Biochemist: The target is a YhcH/YjgK/YiaL family protein from Bacteroidota, possibly just one domain of it: MILDSVDNIEFYKSFNADIYEGLQFIKNAPVDIALGEYPISANVKALVMEYETKIDNGFGYEAHKRVIDIQFPFIGKELVKYVTLDKLSAYTAYDEVKDVTFYRTTEPESEVVIGNGIYGIFFPIDAHAPQHCYSNMPEYIKKIVIKIKVT

The starting design is a 68-residue minibinder: GLSPEEVVRNLLEKFRNYSSDELFSREELAEMAGISPEEVKRFLEERGIDPDSKISNGIIDRIAEAVQ

Predicted structure:
């Protein structure tokens, strides 16, 4: 998983063209962008959504087999929990249609904060538990999620 | 049909099976809630939500809080 600033997106230009394209969308998005889905290219789309953070997100960890996620709250900040996939116990079967498996863990967790110019990149091996409060107080989030096909 | 409270309850029960990043069409919401797409349209319009856009799970959570 990658945690980095929108001020550093040029570093990723030669790393992965689709990731760079998604990061450009994030950097250039207008502050009043409407909620919904935005096709960017054959392999890249953006989802714009909103919610409030919770003390417990209610579903634990999720992972996706067919996409890389870039997650960027451009309004608000949220805490995302992260544990390597090998330390997680699936409690659902992989859903081929929704491209998701859900997990729980009893292992120690890593915690990162995204928003305020900071994005996270989650690869298929990166299970993540988003939508948590970083401050024990619910906060409004407006978020861009970039979905990048891995094949 | 169903009351607003029942619609929200059905949607919240189904959302447990979807990624937090998922967006839903009016037709998908109808299937999850057990009502027609036309009933979903009215439900969303009455709450000031554009029924022709895809809806995040976070919008339904906000509606659930307002109904309670």
């Amino acid at each position: 998983m990658i945690l980095d600033s929108v001020d550093n997106i040029e570093f990723y230009k030669s790393f992965n063209a689709d990731i760079y394209e998604g990061l450009q969308f994030i950097k250039n998005a207008p502050v009043d962008i409407a909620l919904g889905e935005y096709p960017i290219s054959a392999n890249v789309k953006a989802l714009v959504m909103e919610y409030e953070t919770k003390i417990d997100n209610g579903f634990g960890y999720e992972a996706h087999k067919r996409v890389i996620d870039i997650q960027f709250p451009f309004i608000g900040k949220e805490l995302v929990k992260y544990v390597t996939l090998d330390k997680l116990s699936a409690y659902t079967a992989y859903d081929e249609v929704k491209d998701v498996t859900f997990y729980r863990t009893t292992e120690p967790e890593s915690e990162v904060v995204i928003g305020n110019g900071i994005y996270g990149i989650f690869f298929p091996i990166d299970a993540h538990a988003p939508q948590h409060c970083y401050s024990n107080m619910p906060e409004y989030i407006k978020k861009i999620v970039i979905k990048i096909k891995v094949t | 049909g169903l009351s607003p409270e029942e619609v929200v309850r059905n949607l919240l029960e189904k959302f447990r099976n979807y990624s937090s990043d998922e967006l839903f069409s009016r037709e998908e919401l109808a299937e999850m809630a057990g009502i027609s797409p036309e009933e979903v349209k009215r439900f969303l319009e009455e709450r000031g939500i554009d029924p022709d856009s895809k809806i995040s799970n976070g919008i339904i959570d906000r509606i659930a809080e307002a109904v309670q």

What is the site like?

Structural biologist: The target's strands contribute hydrophobic and aromatic residues such as Leu47, Met49, Tyr51, Phe102 and Val145, among the charged Glu37, Glu50, Glu52, Glu62, Asp69 and Lys147. Its loops add Leu35, Gly36, Lys54, Phe59, Lys98 and Gln131, among others. All the structures and binding outcomes here are predictions from modeled complexes, not measurements. The starting design has no reliable placement on the target.

Biochemist: What does D21F do, in a loop of the binder?

Structural biologist: It is expected to reduce affinity. A small acidic side chain becomes a large aromatic one, but neither version docks convincingly, so no particular contact explains the loss. The starting design stays.

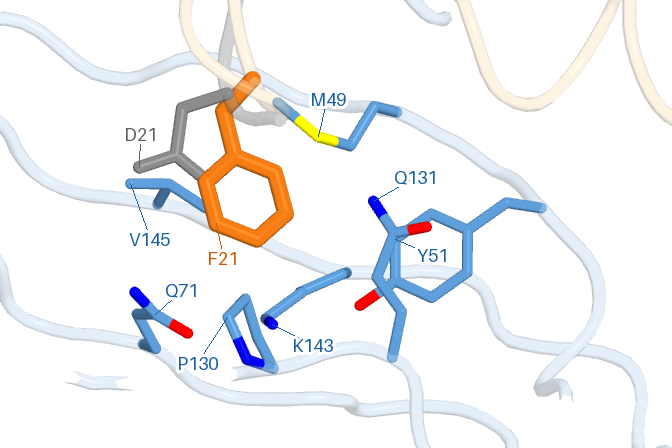
D21F is shown near target Met49, Tyr51 and Val145, with the old side chain gray, the new one orange and target residues blue. Dashes in these pictures mark polar contacts in a single prediction; the text counts only contacts that most of the models share.

Biochemist: And N17H in helix 1, together with K54H in a loop?

Structural biologist: That pair is predicted to be neutral. The binder trades an amide and a positive charge for two imidazole rings, and its position remains uncertain. Neither replacement is kept.

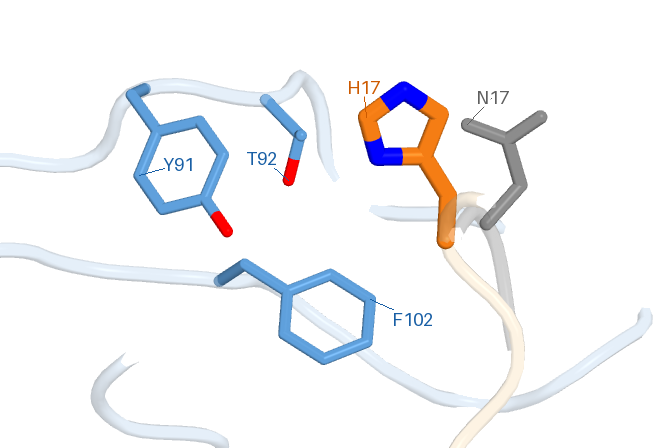
N17H is shown with target Tyr91, Thr92 and Phe102.

Biochemist: What about V7I, also in helix 1?

Structural biologist: Computed binding goes up. The binder now takes a defined position, although its Ile7 makes no lasting contact with the target. The effect is presumably indirect, perhaps through the extra carbon improving the binder's internal packing. This becomes the best design so far.

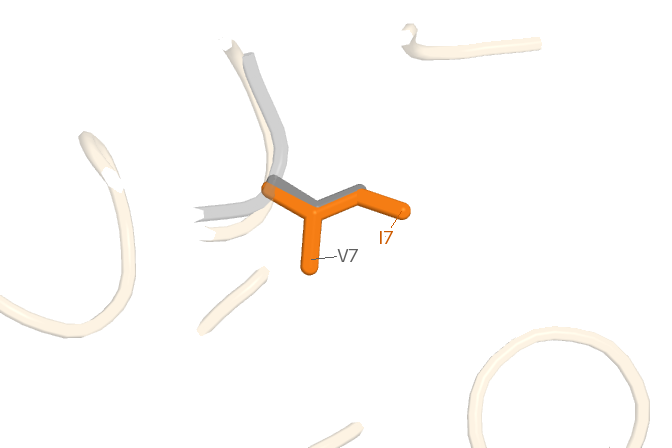
V7I is shown with no target residue close enough to be drawn.

Biochemist: How does that design respond to Y18W and D21E, both in the loop after helix 1?

Structural biologist: Together they are predicted to be deleterious. Beforehand, binder Tyr18 rests against target Lys98. Binder Asp21 fits against target Met49 and Val145 and forms a salt bridge with target Lys147, despite lying near the target's like-charged Glu62 and Asp69. With both side chains enlarged, the docking becomes uncertain. Glutamate keeps the charge but reaches farther, which might misplace it among those acids, though tryptophan could equally be responsible. Both are dropped.

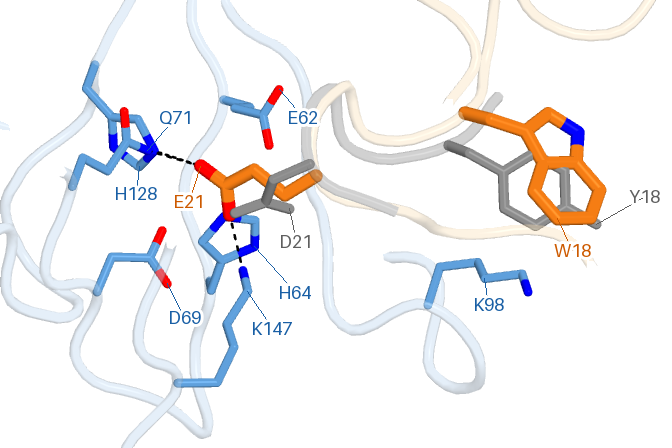
Y18W and D21E are shown with target residues including Glu62, Asp69, Lys98 and Lys147.

Biochemist: What happens with S20G and L23E in the same loop?

Structural biologist: Computed binding goes down sharply. Binder Ser20 normally touches target Phe59 and hydrogen-bonds to target Glu62 through both backbone and side chain. Binder Leu23 lies against target Gly36, Leu47 and Met49. Glycine removes the hydroxyl and adds flexibility, while glutamate brings charge to a nonpolar patch. Either could explain why this candidate has no dependable pose, and it is set aside.

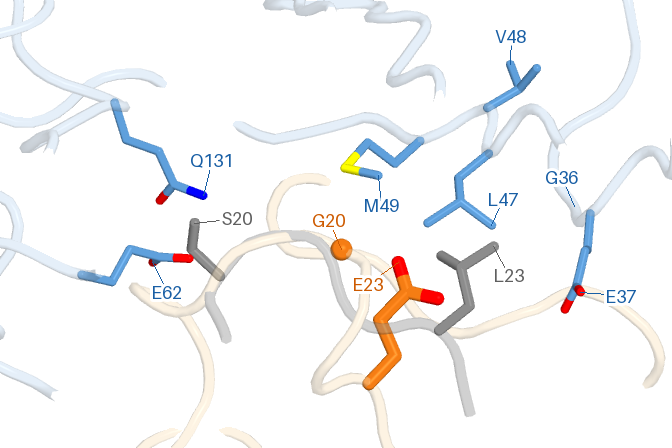
S20G and L23E are laid onto the earlier design's pose, with target residues including Gly36, Leu47, Met49 and Glu62.

Biochemist: Suppose the replacements are D21Y and L23V?

Structural biologist: They are expected to reduce affinity greatly, and the binder again has no clear placement. Tyrosine is bulky and cannot reproduce the aspartate's salt bridge to target Lys147. Valine stays hydrophobic but may be too short for the patch around target Leu47. Their effects cannot be separated, and neither is retained.

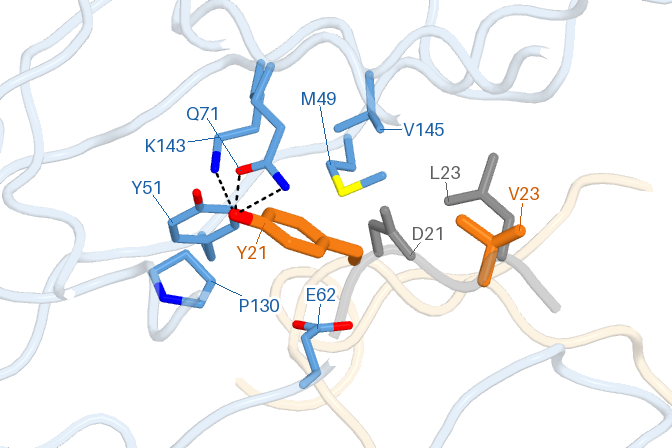
D21Y and L23V are shown with target residues including Met49, Tyr51, Glu62 and Val145.

Biochemist: What does the charge reversal E65R do in helix 4?

Structural biologist: Computed binding is essentially unchanged. Binder Glu65 sits near the like-charged target Glu52, and arginine turns that encounter into a salt bridge. The chemistry looks favorable, but exposed ion pairs often gain little because water already solvates both partners. The best design so far still carries only V7I.

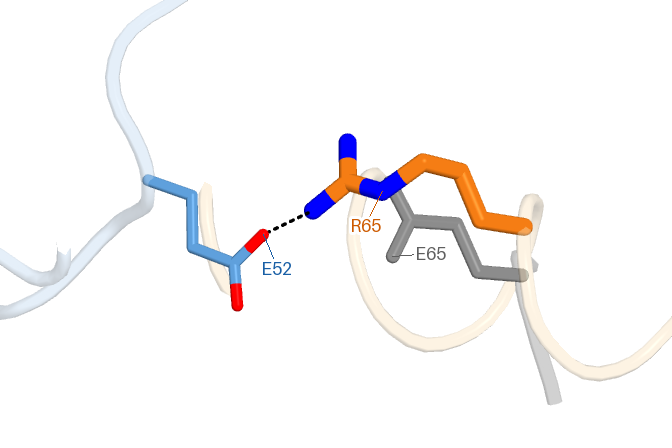
E65R is shown beside target Glu52.

Biochemist: How about R16V in helix 1 with S19M in the following loop?

Structural biologist: This candidate is predicted to be strongly deleterious. Binder Arg16 only grazes target Phe102, while binder Ser19 hydrogen-bonds to target Glu62. After the replacements, the pose is unresolved. Methionine cannot supply that hydroxyl, which is a plausible cause, but valine is also a poorer helix former than arginine. Neither goes forward.

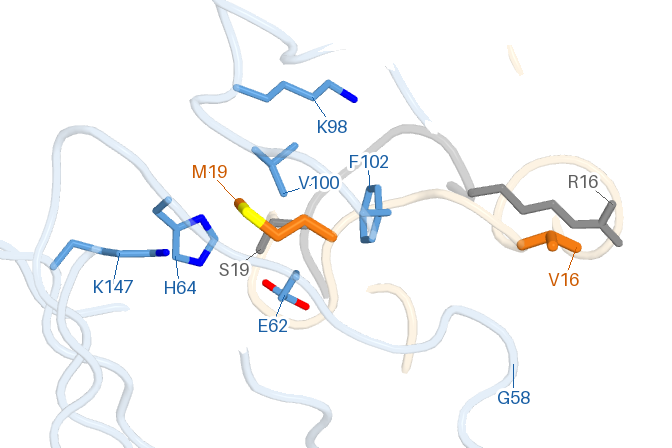
R16V and S19M are shown with target residues including Glu62, Lys98 and Phe102.

Biochemist: And S20D with D21E, side by side in that loop?

Structural biologist: A large drop in affinity is expected. Aspartate replaces a hydroxyl that bonds to target Glu62 with a charge likely to repel it. Next door, the acid that pairs with target Lys147 grows longer. The candidate cannot be placed with confidence, possibly because too much negative charge gathers here, and it is discarded.

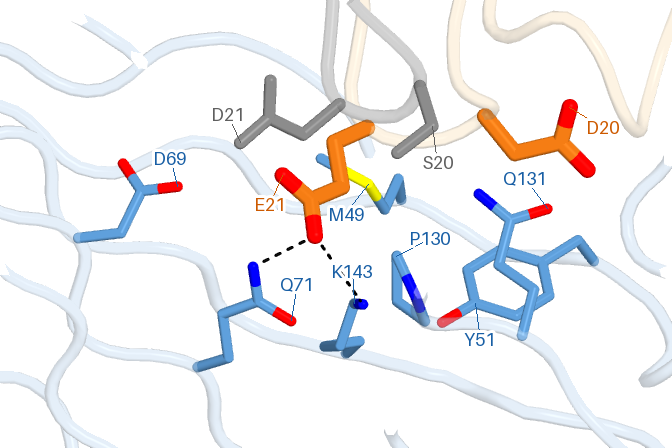
S20D and D21E are shown with target residues including Met49, Tyr51, Asp69 and Gln131.

Biochemist: What comes of pairing Y18W in the loop with E65D in helix 4?

Structural biologist: Computed binding goes down, and the docking loses definition. Tryptophan puts a larger ring where tyrosine meets target Lys98, and aspartate keeps the negative charge that lay near target Glu52. Both candidates with Trp18 fare worse, which casts suspicion on it, but it never appears alone. These replacements are left behind.

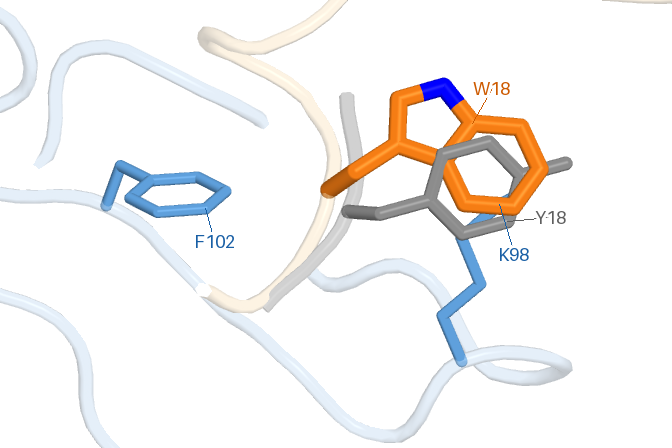
Y18W is shown with target Lys98 and Phe102.

Biochemist: What about I59Q and D61E, both in helix 4?

Structural biologist: They are predicted to be beneficial. Binder Gln59 lies against target Glu50, as isoleucine does, and binder Glu61 preserves the salt bridge to target Lys54. With the same partners before and after, the contacts do not explain the gain. An amide may suit an acidic neighbor better, and both new residues generally favor helices. Both join V7I in the best design so far.

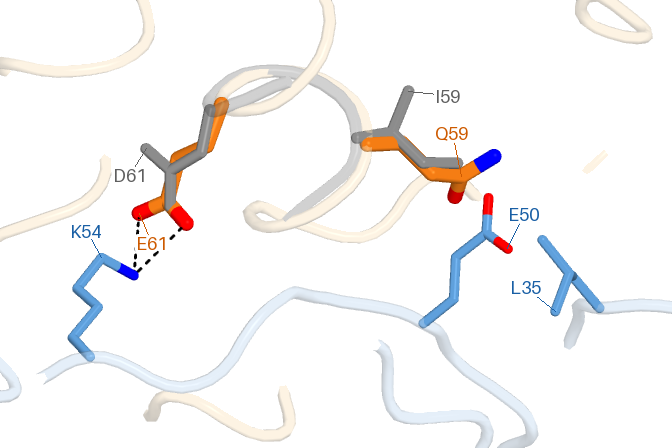
I59Q and D61E are shown with target Leu35, Glu50 and Lys54.

Biochemist: How do L23F in the loop and G58Q in helix 4 fare?

Structural biologist: They are expected to reduce affinity substantially. Binder Phe23 still meets target Gly36, Leu47 and Met49. Binder Gln58 leans on target Tyr51, where glycine only skims that residue and Glu50. Elsewhere, however, binder Ser56 loses its hydrogen bond to the backbone of target Glu50, and binder Gln59 loses contact with the same residue. Binder Glu65 also moves away from target Glu52. Added bulk at either position may be shifting helix 4, and the pair is rejected.

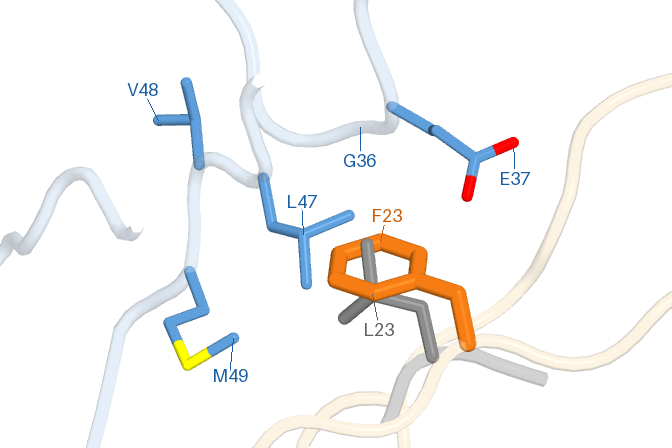
L23F is shown with target Gly36, Glu37, Leu47, Val48 and Met49.

Biochemist: What about N17S and Y18E, where helix 1 meets the loop?

Structural biologist: Computed binding falls steeply. Originally, both binder residues rest against target Lys98. Ser17 now hydrogen-bonds to it, and Glu18 keeps its contact and adds a salt bridge, so the contacts alone do not account for the drop. Perhaps the new polar bonds cannot repay the loss of an aromatic ring against the lysine's hydrocarbon chain. Asn17 and Tyr18 stay.

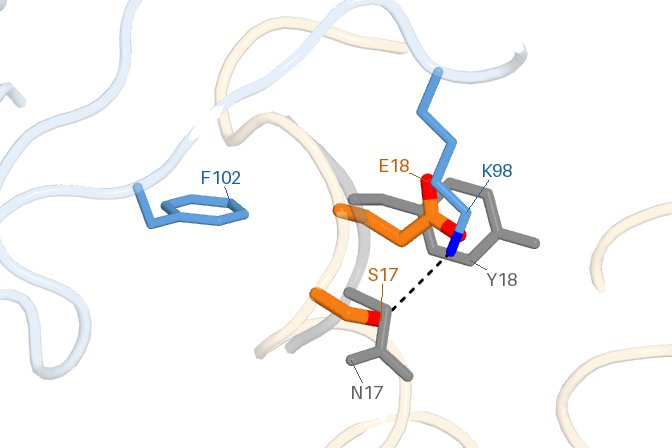
N17S and Y18E are shown with target Lys98 and Phe102.

Biochemist: And N17Q in helix 1 combined with E65R in helix 4?

Structural biologist: This combination is expected to enhance affinity. Binder Gln17 maintains the contact with target Lys98 using a longer amide, and binder Arg65 replaces the repulsion from target Glu52 with a salt bridge. The earlier neutral prediction for E65R points toward glutamine, but helix 4 has changed since then, so the credit remains uncertain. Both are carried forward.

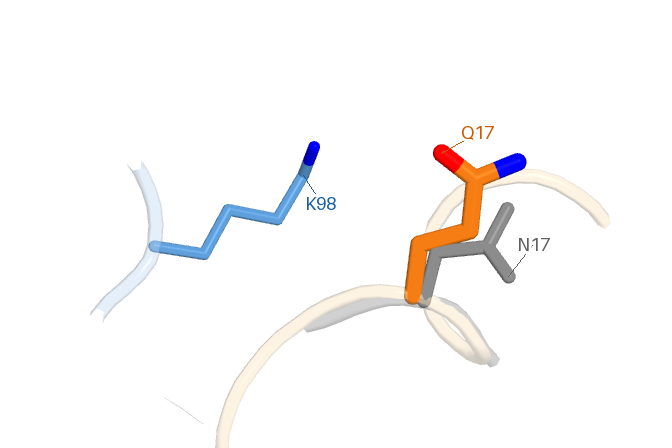
N17Q is shown beside target Lys98.

Biochemist: What do S53V, in the loop before helix 4, and N57H, within that helix, do?

Structural biologist: Computed binding rises. Binder Ser53 has no persistent partner, whereas valine makes a hydrophobic contact with target Leu35. Binder Asn57 only brushes target Gln131, whereas histidine hydrogen-bonds to it and sits against target Tyr51. Binder Ser20 also gains backbone and side-chain hydrogen bonds to target Gln131, and contact with target Met49 passes from binder Leu23 to Ser56. The interface seems to settle into a closer fit, though either replacement could drive that. Both enter the best design so far.

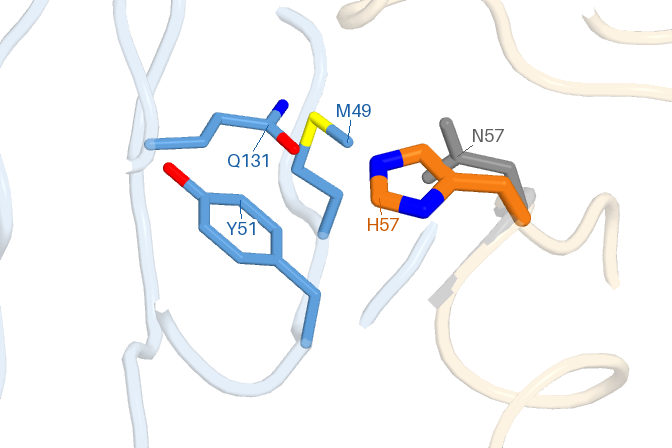
N57H is shown with target Met49, Tyr51 and Gln131.

Biochemist: What happens with E61D, restoring the aspartate in helix 4?

Structural biologist: It is predicted to be neutral. Either acid forms the salt bridge to target Lys54, and binder Leu23 regains contact with target Met49 without an evident benefit. Length seems unimportant here, hinting that I59Q mattered more in the earlier pair, although the background differs. Glu61 stays.

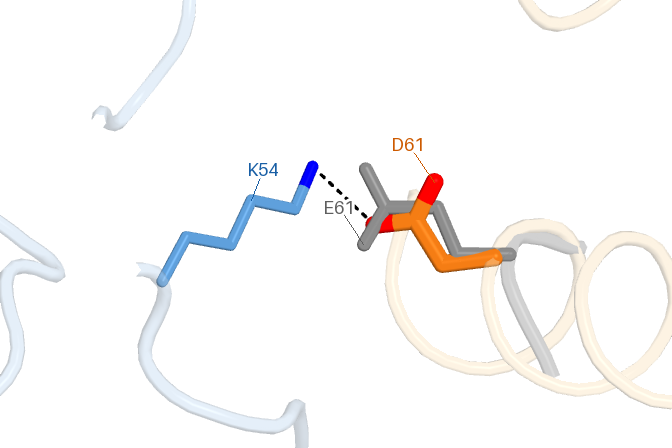
E61D is shown beside target Lys54.

Biochemist: Which design is best overall?

Structural biologist: The one carrying V7I, N17Q, S53V, N57H, I59Q, D61E and E65R. Its predicted binding is far better than the starting design's, and its interface is modeled with confidence: GLSPEEIVRNLLEKFRQYSSDELFSREELAEMAGISPEEVKRFLEERGIDPDVKISHGQIERIARAVQ

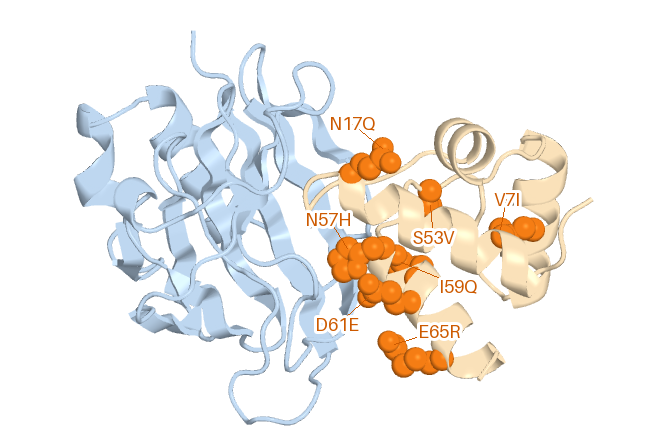
The whole final complex is shown with the target pale blue, the binder pale orange and side chains that differ from the start as orange spheres.

Biochemist: So what does this target want from a binder?

Structural biologist: The predictions favor keeping the binder's loop after helix 1 intact. That means small hydroxyls at 19 and 20 for target Glu62, a short acid at 21 for target Lys147, and leucine at 23 for target Gly36 and Leu47. Binder Gln17 and the aromatic Tyr18 cover target Lys98.

Further along, they favor a small hydrophobic residue at binder position 53 for target Leu35, Ser56 for the backbone of target Glu50, and a hydrogen-bonding ring at 57 for target Tyr51 and Gln131. Complementary polar groups complete the final model. Binder Lys54 pairs with target Glu37, binder Gln59 and Arg62 with target Glu50, and binder Arg65 with target Glu52, while either acid at binder position 61 suits target Lys54. Away from the interface, isoleucine is preferred to valine at 7.

The predictions argue against removing the loop's hydroxyls, adding negative charge to it, or resizing binder residues 18, 21 and 23, and possibly against bulk at 58. Most of that evidence comes from paired replacements, so the individual preferences are inferences. An extra salt bridge alone is no assurance of better computed binding.